Interviewer: The target is a GIY-YIG nuclease family protein from Dehalococcoidia bacterium: MANVRGTYALLLILEKETAITVGKLANCSFPPGHYLYVGSALGGLPSRLRRHLRGGKRLHWHIDYLRQEAKVVEVWYLVSDERVECRWYQAAAAMPQAQVLLTGFGSTGCGCHSHLLYFASTPTFEAFRRQLGEKGLDLRKMSPGGQRSWPRPEQTA

The starting antibody Fv, numbered sequentially along each chain, is: VH: QVQLVQSGAEVKKPGASVKVSCKASGYTFNFLEMHWVRQAPGQGLEWMGWILVQFGFANYTQMFQGRVTMTRDTSISTAYMEVSRLRSDDTAVYYCARPRDTGNDLFDFEVWGKGTTVTVSS VL: QSALTQPPSASGSPGQSVTISCTGTSSDTEYYDYVSWYQQHPGKAPKLMIYEVSKRPSGVPDRFSGSKSGNTASLTVSGLQAEDEADYYCSSNLNDDTAVFGGGTKLTVL

Co-folded model of the target and the binder:
Amino acid sequence: MANVRGTYALLLILEKETAITVGKLANCSFPPGHYLYVGSALGGLPSRLRRHLRGGKRLHWHIDYLRQEAKVVEVWYLVSDERVECRWYQAAAAMPQAQVLLTGFGSTGCGCHSHLLYFASTPTFEAFRRQLGEKGLDLRKMSPGGQRSWPRPEQTA
Amino acid sequence: QVQLVQSGAEVKKPGASVKVSCKASGYTFNFLEMHWVRQAPGQGLEWMGWILVQFGFANYTQMFQGRVTMTRDTSISTAYMEVSRLRSDDTAVYYCARPRDTGNDLFDFEVWGKGTTVTVSS
Amino acid sequence: QSALTQPPSASGSPGQSVTISCTGTSSDTEYYDYVSWYQQHPGKAPKLMIYEVSKRPSGVPDRFSGSKSGNTASLTVSGLQAEDEADYYCSSNLNDDTAVFGGGTKLTVL
Repeated sequence: MANVRGTYALLLILEKETAITVGKLANCSFPPGHYLYVGSALGGLPSRLRRHLRGGKRLHWHIDYLRQEAKVVEVWYLVSDERVECRWYQAAAAMPQAQVLLTGFGSTGCGCHSHLLYFASTPTFEAFRRQLGEKGLDLRKMSPGGQRSWPRPEQTA
Repeated sequence: QVQLVQSGAEVKKPGASVKVSCKASGYTFNFLEMHWVRQAPGQGLEWMGWILVQFGFANYTQMFQGRVTMTRDTSISTAYMEVSRLRSDDTAVYYCARPRDTGNDLFDFEVWGKGTTVTVSS
Repeated sequence: QSALTQPPSASGSPGQSVTISCTGTSSDTEYYDYVSWYQQHPGKAPKLMIYEVSKRPSGVPDRFSGSKSGNTASLTVSGLQAEDEADYYCSSNLNDDTAVFGGGTKLTVL
């Protein structure tokens, strides 16, 4: 079975300041605004993107905890077998007003401080593509137009 | 009401192609993937693959050896499944199916089309 | 062979209970936590009866119930009625990208 592989970024919006417990990493308040999460889909873009937009069987990655509270408003993606997620993080971090709120978010196995960036002003697809240079020429975007709520963990009183 | 309406029965010769349609109504087509399941006469259900409607990305089982293409047209809320280089053992009823409209990634197929009978005979 | 094994047939008399098993192979044990069950009458599309091992969709009578023990899921049909005569399939995800159906069980109401 051949899976379409690639690299992606989720542009999320958080409408209100929200306290979020991110697995075992942190429990902190997330300011309202835009968040850009960079991810790699070495196992396949279809299943990874489906999971981020629909939800998973259980909370697994740091991004899952944020996604429960924030809506995905755009997905930026590139179909490629190249492993370039740290390059994408560096490009996003070079964008105006990029901030790292939480070190260690989603950055397993790479030299990046984080895979999540906060922006007080809306980051744009065109600005990100520009940061990628010629490697950004094949970059695509998709606006999902609405999301399902993630399943909450089973609750007991 | 949620419905999946499939195209009508097809009779094909070996080596031909067939394209089955599945028109969705009663929900937002882009929110959920569409699965395809076939059933040969007297046999069980066989999962074929799925298309992530929002992106047009599809995953297939290897049993079709690159013979299956799944597509969609979001402007008319319709999914398509095409089998090329048909063989007599591709004779089956082909169903489209959609998972429950929830915020999880489980393959719990709540809504089914009525099926499209494809007969491949020489 | 399917990764989910069901007995080829089961039977019961009206009013009795019948249990149909669905047993996975060792390589797919995680997916036993998310088993679904489908009922199919001849010439009809399958109908979802149970999802996530034991949950019923709206409109499915509570005489249909599901459970799991280890790598075996079970569908129990109590108060057996003539219309319950059908083929029953279990299903689960093999992984995030794929699904599998059991081979099916023909339930006969005697």

Designer: All structures here are models, so every effect on binding is predicted rather than measured.

Interviewer: The first design is VH Q54F, in CDR-H2, where the glutamine rests against target M142 and P144. How does it fare?

Designer: It is inferior to the parent by the score. No reliable pose emerges, so I cannot say why a ring fails to suit these nonpolar neighbors. Q54 stays.

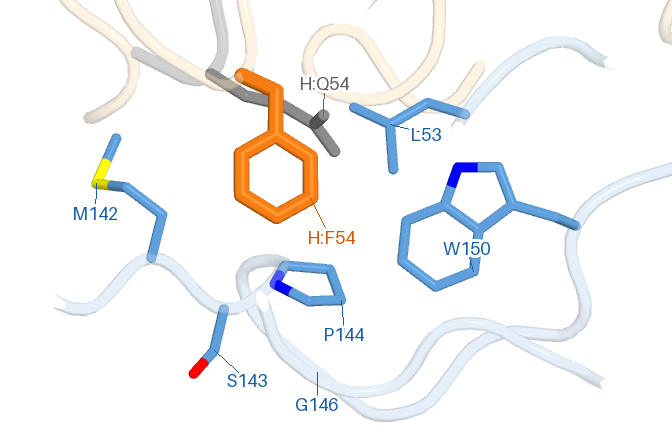
VH Q54F near target M142, P144 and W150, with the old side chain gray, the new one orange and target residues blue. In every panel, a dashed line is a polar contact in that particular model; the text follows the consensus of the predictions, so the two can differ.

Interviewer: VH F31, in CDR-H1, lies against target G146. What does F31M do?

Designer: It is computed to be unfavorable, and the binder's placement becomes uncertain. Glycine exposes its backbone, which a flat ring may cover better than a flexible methionine.

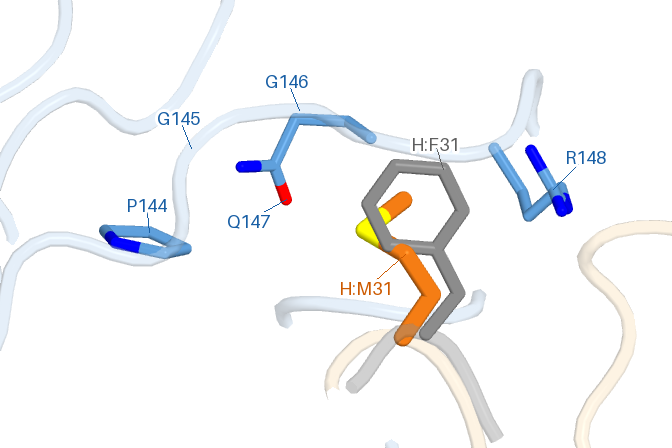
VH F31M beside target G145, G146 and Q147.

Interviewer: VH G103, in CDR-H3, only grazes target R54, G55, G56, W150 and P151. What about G103R?

Designer: By the score, it is inferior. There is no dependable model of the complex, and the glycine's faint contacts offer no explanation.

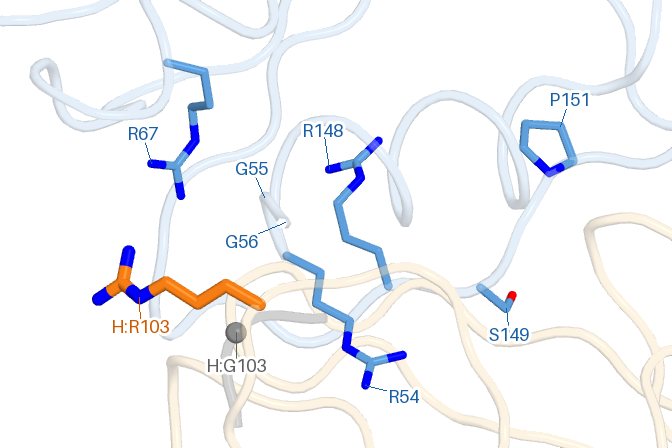
VH G103R with target R54, G55, G56 and P151.

Interviewer: Back in CDR-H2, VH F57 sits on target L45, P46, L49 and Y77. How does F57Y compare?

Designer: It comes out about level, so the parent is retained. The pose shifts, with the tyrosine hydrogen-bonding to target Y77 and leaning on M142, R148 and W150. VH F31 and Q54 gain hydrogen bonds to the target backbone, while VH W50 loses target S47 and VH L52 loses P46. The gains and losses plausibly cancel.

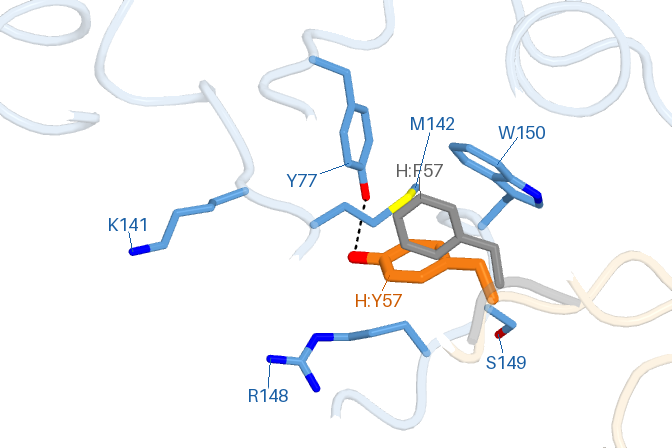
VH F57Y among target Y77, M142, R148 and W150.

Interviewer: And VH G103L, replacing the glycine that skims target R54 to G56, W150 and P151?

Designer: Leucine is computed to be unfavorable too. With no trustworthy pose, the cause stays open, and the parent is unchanged.

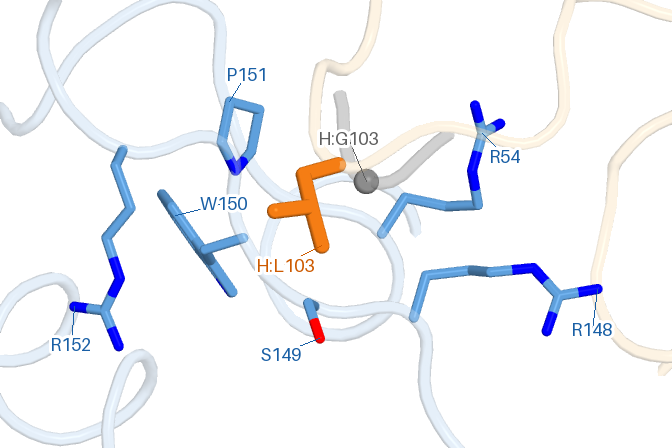
VH G103L near target R54, W150 and P151.

Interviewer: Next is VH F55L/N59D with VL D97N. VH F55 contacts target L49, L53, V75, Y77 and M142, VH N59 touches P46, and VL D97, in CDR-L3, hydrogen-bonds to S47. What happens?

Designer: The combination is far inferior by the score and has no convincing pose. It shrinks a side chain on a hydrophobic patch, adds a charge beside a proline and removes another charge. Any of these could contribute.

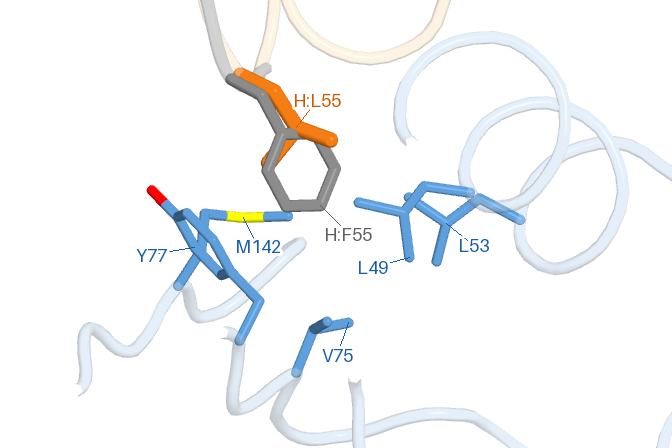
VH F55L with target L49, L53, V75, Y77 and M142.

Interviewer: What if VH F57V alone replaces the ring lying on target L45, P46, L49 and Y77?

Designer: That is computed to be strongly unfavorable. The binder cannot be placed with confidence, but I suspect valine is too short to cover this largely nonpolar surface.

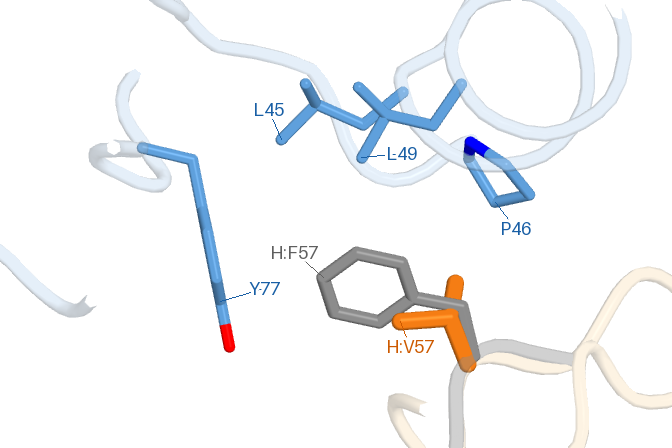
VH F57V facing target L45, P46, L49 and Y77.

Interviewer: How about VH F55S, where the ring meets target L49, L53, V75, Y77 and M142?

Designer: The parent is far superior by the score, and the mutant finds no credible pose. A small, polar serine would bury little of that greasy patch, which suggests that position 55 needs hydrophobic bulk.

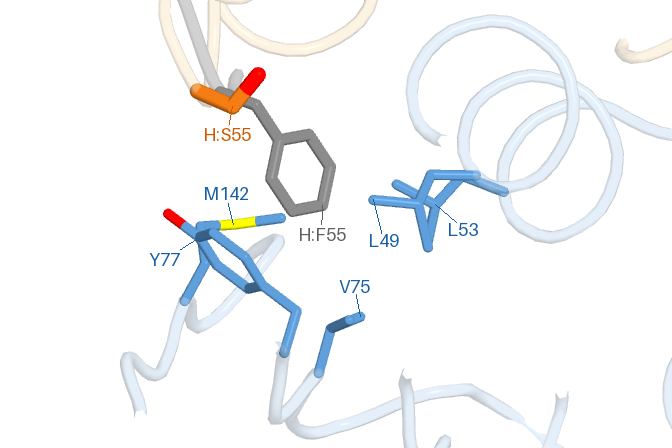
VH F55S opposite target L49, L53, V75, Y77 and M142.

Interviewer: Then comes VH G103K, again at the glycine brushing target R54 to G56, W150 and P151. What is the result?

Designer: Lysine is computed to be favorable, and this design becomes the parent. K103 makes only glancing contact with target R54, G55 and Q68, which does not explain the gain. Nor can positive charge alone, since arginine was unfavorable here.

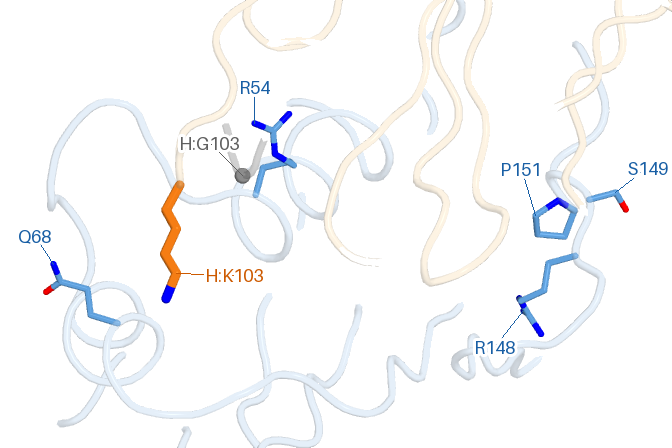
VH G103K near target R54, Q68 and P151.

Interviewer: In this parent, VH Q54 rests on target P144. How does Q54F behave on this background?

Designer: Once more it is inferior by the score. This time the ring is seen against target M142, S143, P144 and W150, and VH P99 gains contact with target R54. The added packing does not account for the decline, though burying a polar amide's neighbors under a rigid ring may carry a cost. Q54 remains.

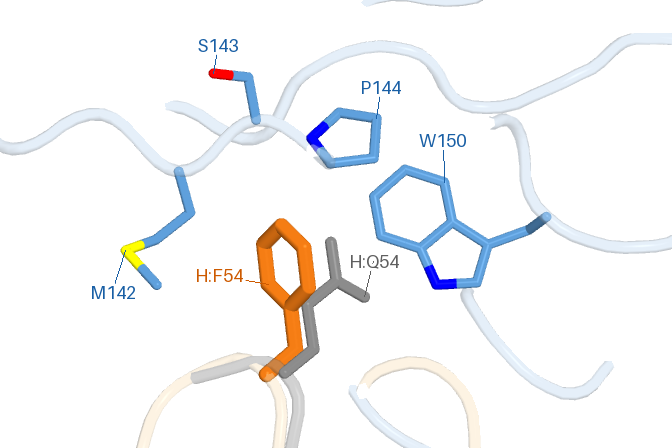
VH Q54F with target M142, S143, P144 and W150.

Interviewer: Now take VH Q54F/F55I/L106E. In the parent, Q54 touches target P144, F55 touches L53 and M142, and L106, in CDR-H3, lies against K57. How do they do together?

Designer: The set is computed to be unfavorable. F54 spreads over target L53, V75 and M142 to P144, while I55 meets Y77 and M142. E106 makes a backbone hydrogen bond to target R50 but no salt bridge with K57. VL Y34 also loses target K57, and VH F57 loses L49. Q54F was unfavorable alone and may contribute, but the other mutations cannot be judged separately.

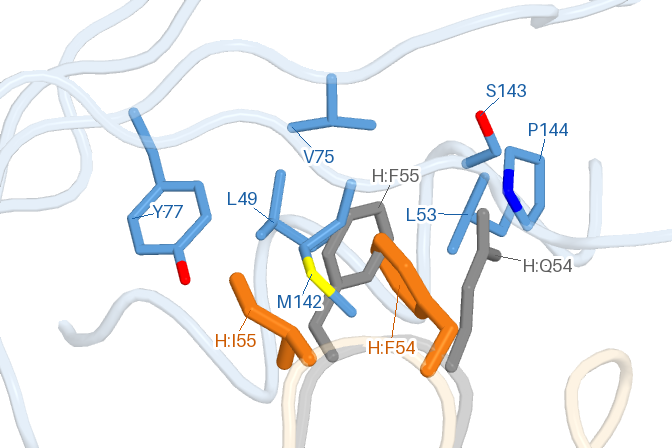
VH Q54F/F55I among target L53, V75, Y77, M142 and P144.

Interviewer: What about VH F55L/P99N/D105E? F55 sits on target L53 and M142. In CDR-H3, P99 grazes R54, while D105 rests on G56 and makes backbone hydrogen bonds to R50 and G55.

Designer: This design is far inferior by the score, with no reliable pose. Losing the ring could weaken packing, and replacing proline or lengthening aspartate could disturb the loop. The blame cannot be divided.

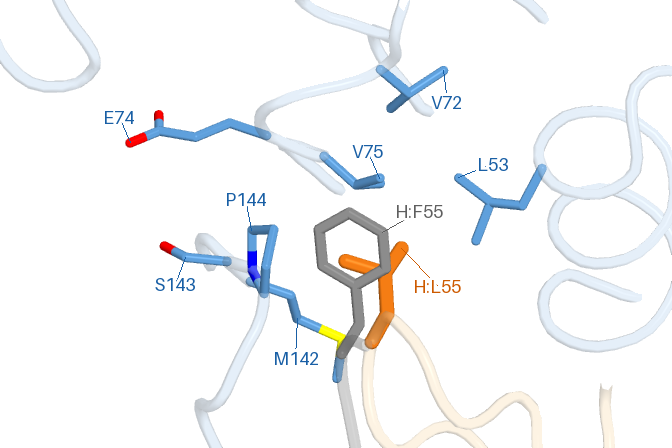
VH F55L near target L53, V75 and M142.

Interviewer: VH T102, also in CDR-H3, hydrogen-bonds through its backbone to target R54. What does T102L bring?

Designer: It is computed to be highly unfavorable, and the docking is uncertain. Leucine keeps the same backbone atoms, so the effect may be indirect: a small, branched, polar threonine could support a loop shape that leucine does not.

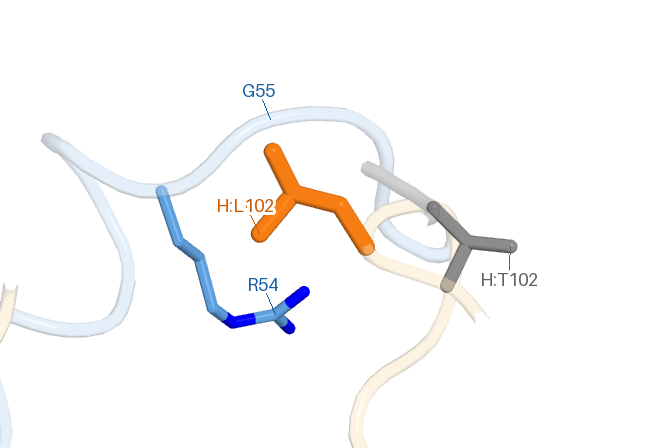
VH T102L beside target R54 and G55.

Interviewer: Consider VH F55Y/F57L/D105N. F55 contacts target L53 and M142, F57 covers L45, P46 and L49, and D105 engages R50, G55 and G56. Where does that land?

Designer: It is inferior to the parent by the score. In a shifted pose, Y55 adds target S143 and P144 and hydrogen-bonds to the V72 backbone. L57 meets L49, R50, M142 and W150, while N105 simply rests on R54. VH T102 loses its hydrogen bond to target R54, VH L106 leaves K57, and VH E33 stops packing on R50. Removing an acid beside this basic stretch may hurt, but D105N is not tested alone.

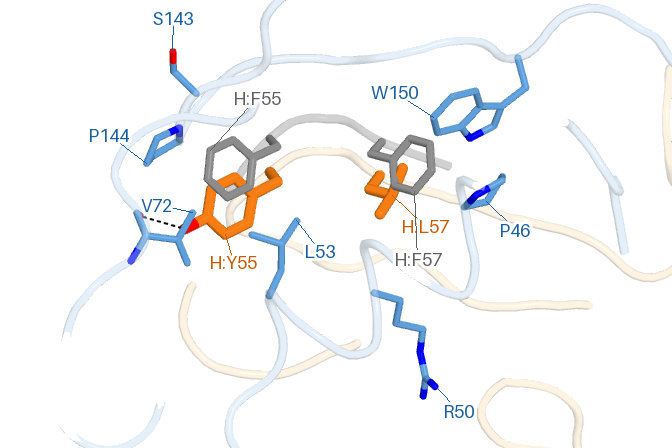
VH F55Y/F57L with target R50, L53, V72, P144 and W150.

Interviewer: And VH F55W/F57I with VL Y34T? VH F55 again starts on target L53 and M142, and VH F57 on L45, P46 and L49. VL Y34, in CDR-L1, leans on K57.

Designer: These are computed to be favorable together, giving a new parent. The pose shifts, and W55 lies across target L53, V72 to V75 and M142 to P144, with a backbone hydrogen bond to R148. I57 meets P46, L49, M142 and W150, while VL T34 has no lasting target contact.

VH D105 trades its backbone hydrogen bond to target R50 for a salt bridge with R54, and VH T102 loses its bond to R54. The broad indole probably covers the patch more fully, with isoleucine filling in alongside, but no single mutation can take the credit.

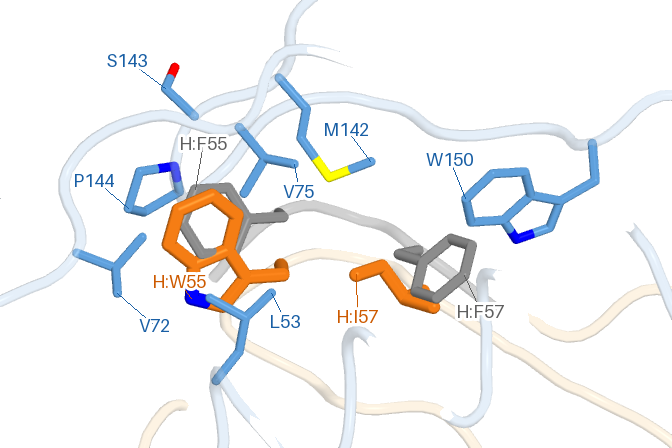
VH F55W/F57I among target L53, V72, V75, M142 and W150.

Interviewer: On that parent, what does VH E33Y/W50K/N59F do? E33, in CDR-H1, forms salt bridges with target R50 and R54. In CDR-H2, W50 contacts M1, P46 and R50, and N59 touches M1 and P46.

Designer: The parent is far superior by the score, and the mutant has no dependable pose. Removing an acid and placing lysine near target arginines likely spoils the charge match, while losing tryptophan could cost packing. Their separate effects are unknown.

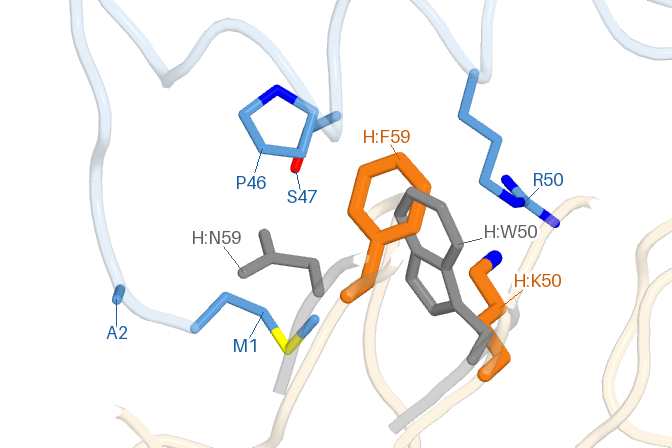
VH W50K/N59F near target M1, P46, S47 and R50.

Interviewer: Which design is best overall?

Designer: The one carrying VH F55W/F57I/G103K and VL Y34T. It is far superior to the start by the score, with a moderately confident predicted interface. Its sequence is: VH: QVQLVQSGAEVKKPGASVKVSCKASGYTFNFLEMHWVRQAPGQGLEWMGWILVQWGIANYTQMFQGRVTMTRDTSISTAYMEVSRLRSDDTAVYYCARPRDTKNDLFDFEVWGKGTTVTVSS VL: QSALTQPPSASGSPGQSVTISCTGTSSDTEYYDTVSWYQQHPGKAPKLMIYEVSKRPSGVPDRFSGSKSGNTASLTVSGLQAEDEADYYCSSNLNDDTAVFGGGTKLTVL

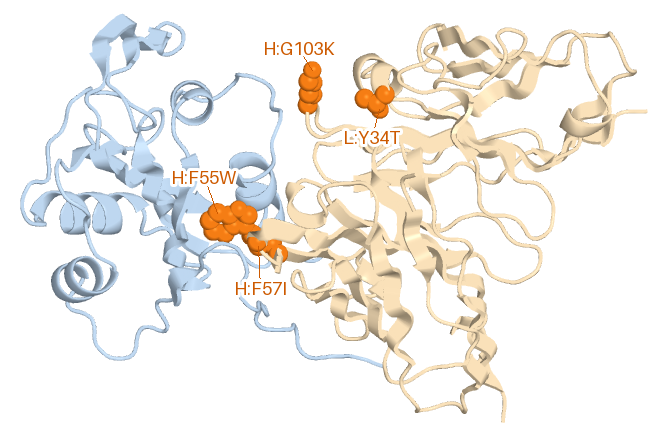
The whole final complex, with the target pale blue, the binder pale orange and side chains that differ from the start as orange spheres.

Interviewer: What does this target want from a binder?

Designer: The predictions favor substantial hydrophobic side chains in CDR-H2. VH W55 covers the surface around target L53, V75 and M142, and VH I57 sits by P46, L49 and W150, though that pair is only assessed together with VL Y34T. VH W50 and L52 extend the packing.

They also favor acids facing the target's arginines: VH E33 pairs with R50 and R54, and VH D105 with R54. VH F107 lies against target R50, and VL D97 hydrogen-bonds to S47. Lysine is preferred at VH 103 for reasons the contacts leave unclear, and phenylalanine at VH 31 and threonine at VH 102 are worth keeping.

In VH, the predictions argue against serine at 55, valine at 57, phenylalanine at 54, methionine at 31, leucine at 102, and arginine or leucine at 103. More tentatively, avoid removing the acids or adding positive charge beside target R50.